Mutating a minibinder against Staphylococcus aureus tRNA-specific adenosine deaminase

The target was tRNA-specific adenosine deaminase from Staphylococcus aureus.

Target sequence: MTNDIYFMTLAIEEAKKAAQLGEVPIGAIITKDDEVIARAHNLRETLQQPTAHAEHIAIERAAKVLGSWRLEGCTLYVTLEPCVMCAGTIVMSRIPRVVYGADDPKGGCSGSLMNLLQQSNFNHRAIVDKGVLKEACSTLLTTFFKNLRANKKSTN

Starting binder sequence: GKKYEKKYKKFIEAVMARMKKIVQEEEGKDKEEFIKNLEEDREQFKEFRKLLLKKAKEYENDEEIRDEFLAAALLVKENIKYIEEKLEELKNQ

Predicted complex (target, then binder):
């Protein structure tokens, strides 16, 4: 039985791991047949790559588990609305369903700046369910950036 | 500027390696369906690139957002190039 709240809770646990590493707290879970097949969290600073996102890492891990780069039958749970690069990767991977928590009005491309997942002229369109545990996902991000600003002021 | 190309180089290389692996893993199945999928992806990516470049211009005064759209447009261009090379390769079989 599908439980989006449960799987988003696992994505939030991944996001908290990113925060512990000093990374922006973004987490991702990929499921197939209601089973978790990949987990990941943001590693941009750890990998010295500003675009190493939780979604991308989770997709690569799921592809290895399934032995296929087409992730048909999968659901991606991510704590923050996918950006342009990750939304494009989602479409290319044929992921049929995406669930996200918090909106990203400044950079999101799954409903904010544009919606790459549901373009009518694309050959693949994902089902998008937004707002699952939105307040919890948003609080992780706002707390992280408030702490980051506080540290910058104290070290300046 | 080319500043965004340097900033996103490793990310673009990683995604391109993944996209090439996706194409390679699908090649050994139904050849006719594989060619059809590549042709559809090529056209979708051309429209995708147009949208990304339009968004980059729309946000030209926000360097960070502009550069993300430009980097994505570059990634899509590299995917189109690879698909076109693959389609040409398959045409000779």

All structures and binding outcomes described here were predicted, not measured.

The first design, with Arg18Val and Glu26Trp in binder helix 1, ranked about level with the starting sequence, which remained the current lead. Neither could be placed reliably on the target.

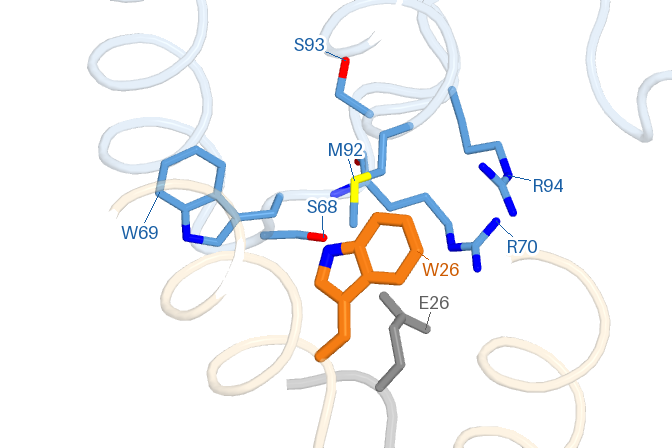
Glu26Trp near target Trp69 and Arg70, with the old side chain gray, the new one orange and target residues blue. Here and below, any dashes link polar atoms that lie close in one sampled model; the discussion ignores those that don't recur across predictions.

Lys21Phe in helix 1 and Ile65Tyr in helix 3 gave a design that ranked lower. Its binding mode was also uncertain, so contacts could not explain the drop.

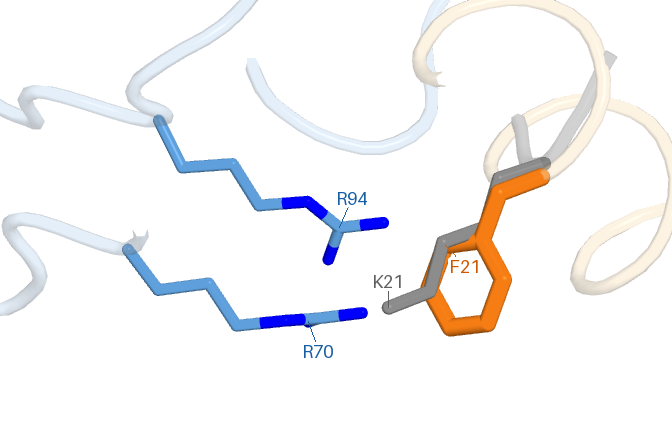
Lys21Phe near target Arg70 and Arg94, with the old binder overlaid on the new pose.

Glu40Gly and Glu47Ser, both in helix 2, left the ranking essentially unchanged. Removing these two negative charges produced no well-defined complex, and the mutations were dropped.

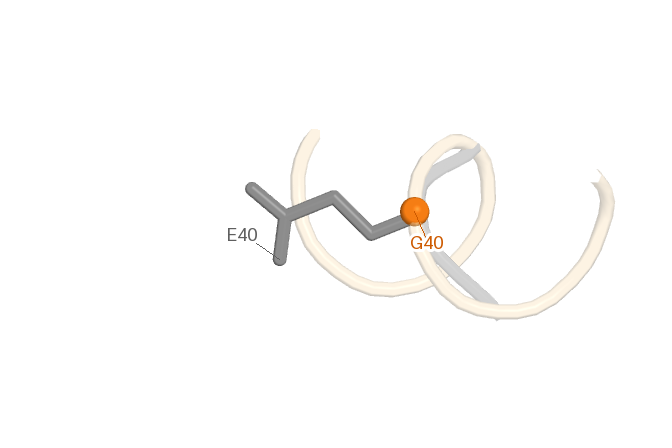
Glu40Gly, with the old binder overlaid on the new pose and no target residue close by.

The design carrying Arg18Lys and Met19Phe in helix 1 ranked about the same as the current lead. Its position on the target stayed unresolved, and it was not kept.

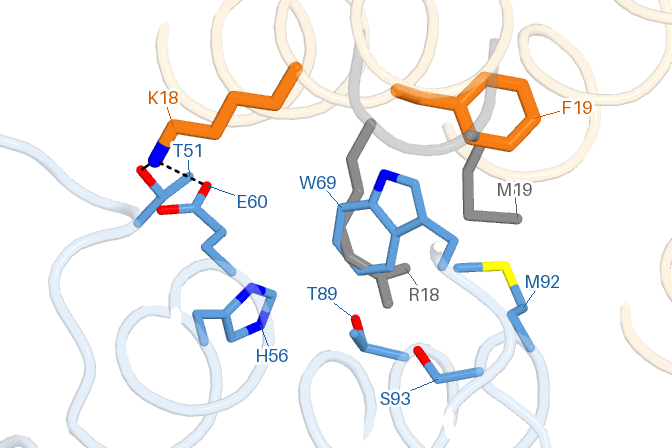
Arg18Lys and Met19Phe near target Glu60, Trp69 and Met92.

Asp41Glu with Phe45Trp in helix 2 was expected to make a weaker binder. Both side chains grew, but without a dependable structure the cause was unclear.

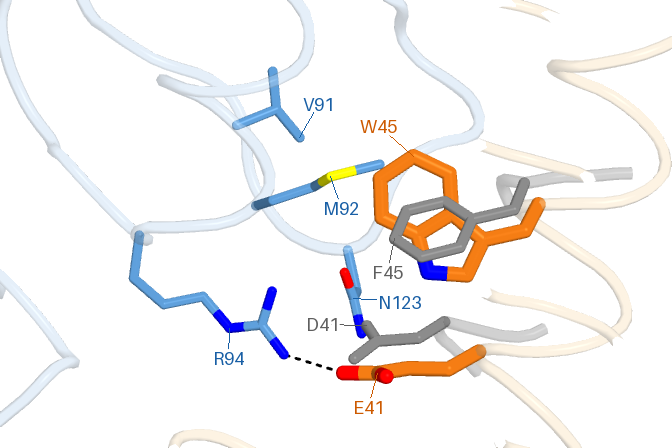
Asp41Glu and Phe45Trp near target Val91, Met92 and Arg94.

With Gln44Phe and Glu47Ala in helix 2, the design ranked far higher and became the current lead. The binder now had a defined pose, with Phe44 lying against target Gly88, Val91, Met92 and Phe122, and Ala47 also meeting target Phe122. Nonpolar side chains probably suited this hydrophobic patch better than an amide and a carboxylate, which are costly to strip of water. Neither mutation was tested alone.

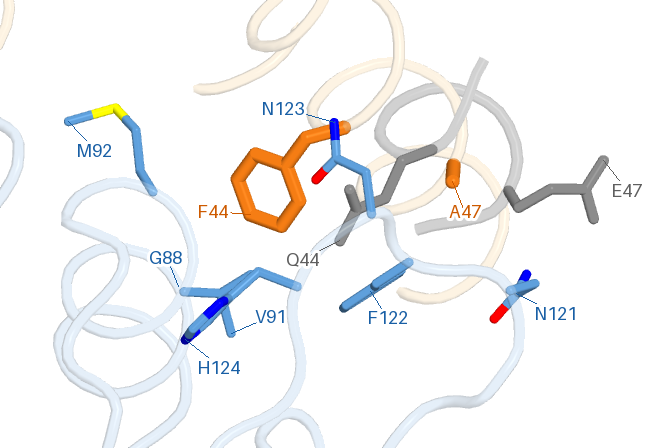
Gln44Phe and Glu47Ala near target Gly88, Val91, Met92 and Phe122.

Adding Phe45Met in helix 2 and Glu68Met in helix 3 was expected to give a stronger binder, and both were carried forward. Met45 contacted target Met92 as the phenylalanine had, while Met68 rested on target Val84, which the glutamate had only grazed. Better nonpolar cover of that valine may have outweighed a lost hydrogen bond from binder Glu26 to the target Trp69 backbone, although Met45 could also have contributed.

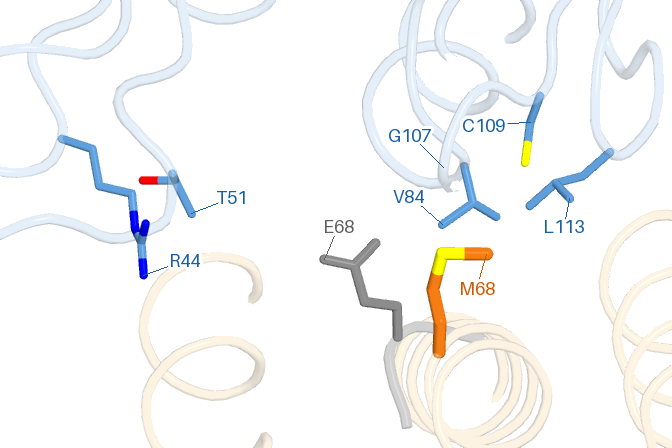
Glu68Met near target Val84, Cys109 and Leu113.

Arg18Lys combined with Phe44Glu ranked far lower. In the current lead, Arg18 formed a salt bridge with target Glu60 and Phe44 covered the hydrophobic patch, whereas the new design had no reliable pose. Placing a charge on that patch was the likelier cause, but the lysine could not be cleared, since its earlier test lacked a defined interface.

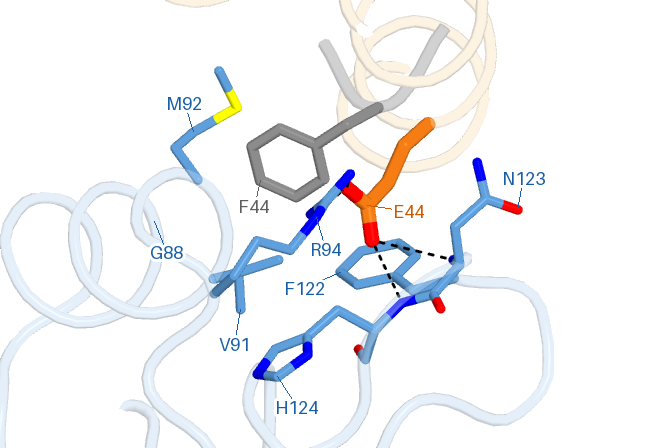
Phe44Glu near target Val91, Met92 and Phe122.

The design with Lys10Met in helix 1 and Asp41Tyr in helix 2 was expected to be a much weaker binder. Either residue at position 10 only brushed target Pro50. Tyr41 exchanged the aspartate's salt bridge with target Arg70 for contact with target Met92. Binder Glu33 gained a bridge to that arginine, but binder Ile22, Lys29 and Glu40 lost interactions with target Trp69, Gly67 and Asn123, respectively. The bulky ring may have unsettled this largely polar region.

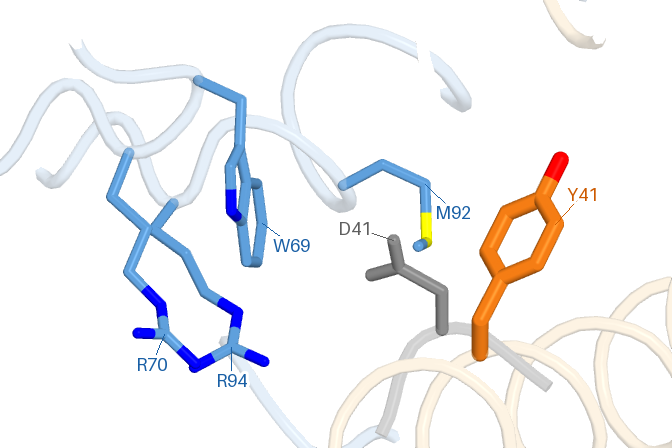
Asp41Tyr near target Arg70 and Met92.

Tyr59Phe in helix 2 and Ala72Asn in helix 3 ranked higher, giving a new current lead. Both positions kept their partners, target Leu113 and Val84 respectively, while binder Phe69 left target Val84 and binder Leu75 left target Met85. These contacts did not account for the gain.

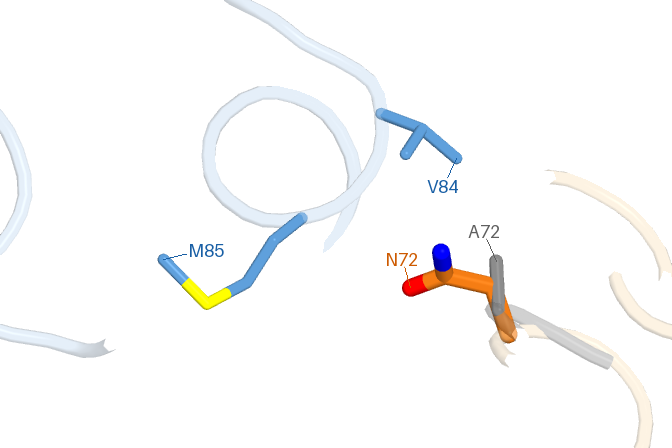
Ala72Asn near target Val84 and Met85.

Arg18Asp in helix 1 and Phe48Leu in helix 2 lowered the ranking. Asp18 hydrogen-bonded to target Thr51 and His56, but put a like charge beside target Glu60 in place of the salt bridge. Leu48 retained target Leu116 and Phe122 but lacked the ring's reach to target Val84 and Gly88. Charge repulsion and reduced packing were both plausible causes.

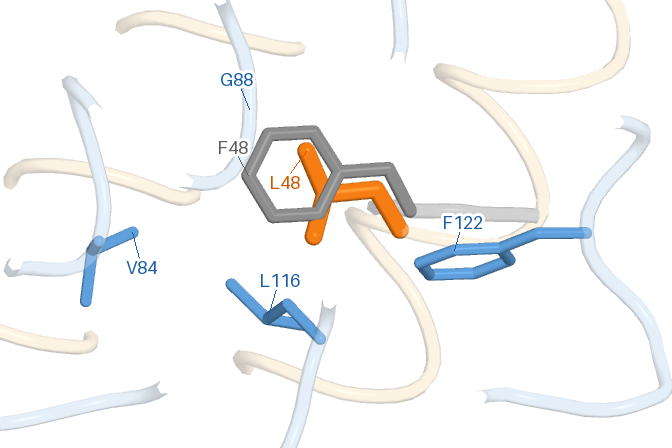
Phe48Leu near target Val84, Gly88, Leu116 and Phe122.

Asn37Glu in helix 2, paired with Phe69Leu in helix 3, was predicted to yield a weaker binder. Asn37 had lain against target Arg70 and hydrogen-bonded to it, whereas Glu37 hardly reached it despite its complementary charge. Phe69 had spanned target Cys109, Leu113 and Met114, and the smaller leucine kept only the methionine. Either loss could have mattered.

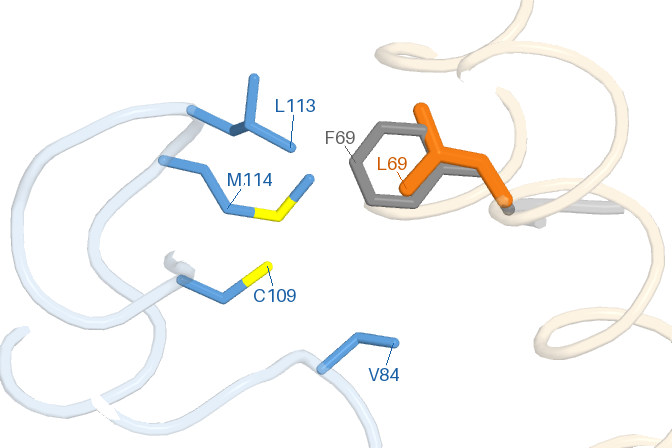
Phe69Leu near target Cys109, Leu113 and Met114.

The design bearing Phe48Thr and Leu51Met in helix 2 ranked far below the current lead. The binder shifted on the target, and Thr48 met only target Val91 instead of the broad surface under Phe48. Met51 kept target Gln119 and gained Leu116, but lost the leucine's contacts with target Met114 and Phe122. As with Phe48Leu, the result suggested that position 48 needed a large hydrophobic group, though neither design isolated it.

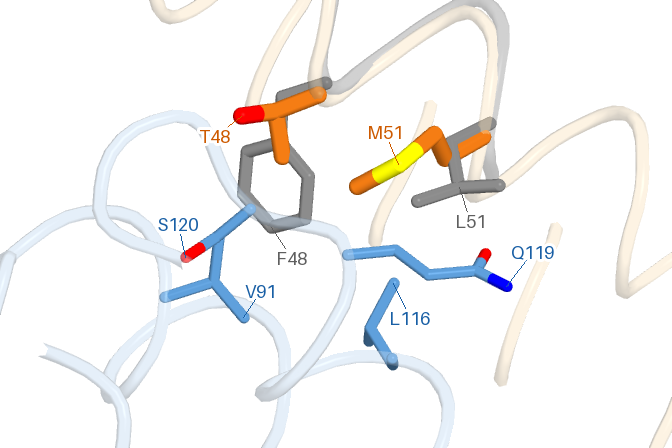
Phe48Thr and Leu51Met near target Val91, Leu116 and Gln119, with the old binder overlaid on the new pose.

With Lys55Trp and Phe59Ile in helix 2, the design was expected to be a far weaker binder. Trp55 kept contact with target Met114 and added Leu116 and Gln119, but gave up the lysine's hydrogen bond to the target Leu113 backbone. Phe59 had rested on that same leucine, while Ile59 made no consistent contact, and binder Ile65 also lost hold of it. The added packing apparently could not compensate for releasing this part of the target loop.

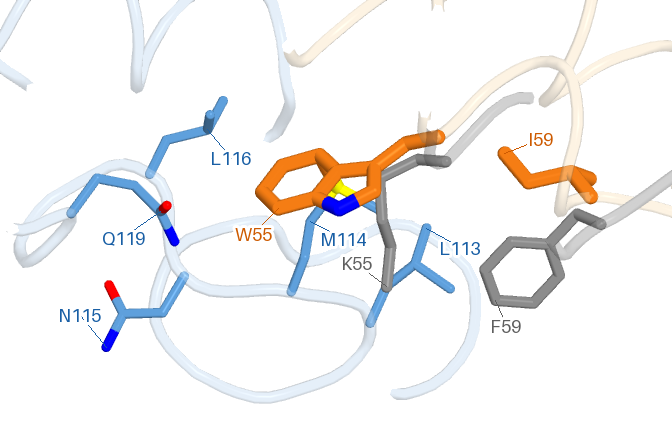
Lys55Trp and Phe59Ile near target Leu113, Met114, Leu116 and Gln119.

The best design overall carried Gln44Phe, Phe45Met, Glu47Ala, Tyr59Phe, Glu68Met and Ala72Asn. It ranked far higher than the start and had a confidently predicted interface.

Final binder sequence: GKKYEKKYKKFIEAVMARMKKIVQEEEGKDKEEFIKNLEEDREFMKAFRKLLLKKAKEFENDEEIRDMFLANALLVKENIKYIEEKLEELKNQ

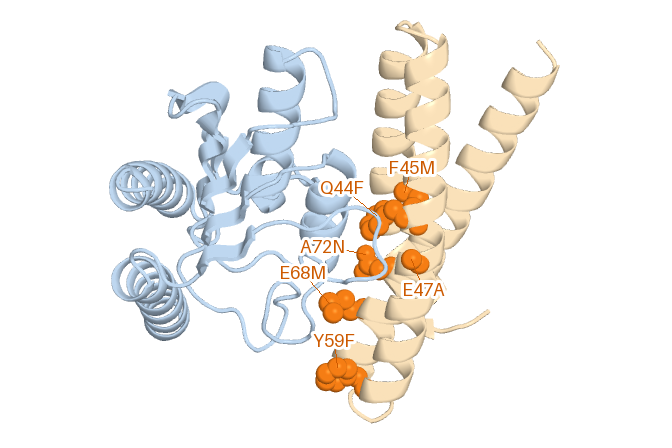
The final complex, with the target pale blue, the binder pale orange and side chains that differ from the start as orange spheres.

The predictions favored a hydrophobic face on binder helix 2, with Phe44 and Phe48 covering the target surface around Val84, Gly88, Val91, Met92, Leu116 and Phe122, flanked by nonpolar binder residues Met45, Ala47 and Leu51. Binder Phe59, Ile65 and Phe69 covered target Leu113, and binder Lys55 donated a hydrogen bond to its backbone. Binder Met68 and Asn72 lay against target Val84. Around this core, the favored binder had a positive Arg18 opposite target Glu60, and a neutral amide at 37 and acids at 40 and 41 around target Arg70.

Because mutations came in pairs, the features to avoid were inferred rather than isolated. The predictions disfavored an acid at binder position 18, 37 or 44, a bulky aromatic in place of the polar contact at 41 or 55, and smaller replacements for the phenylalanines at 48, 59 and 69.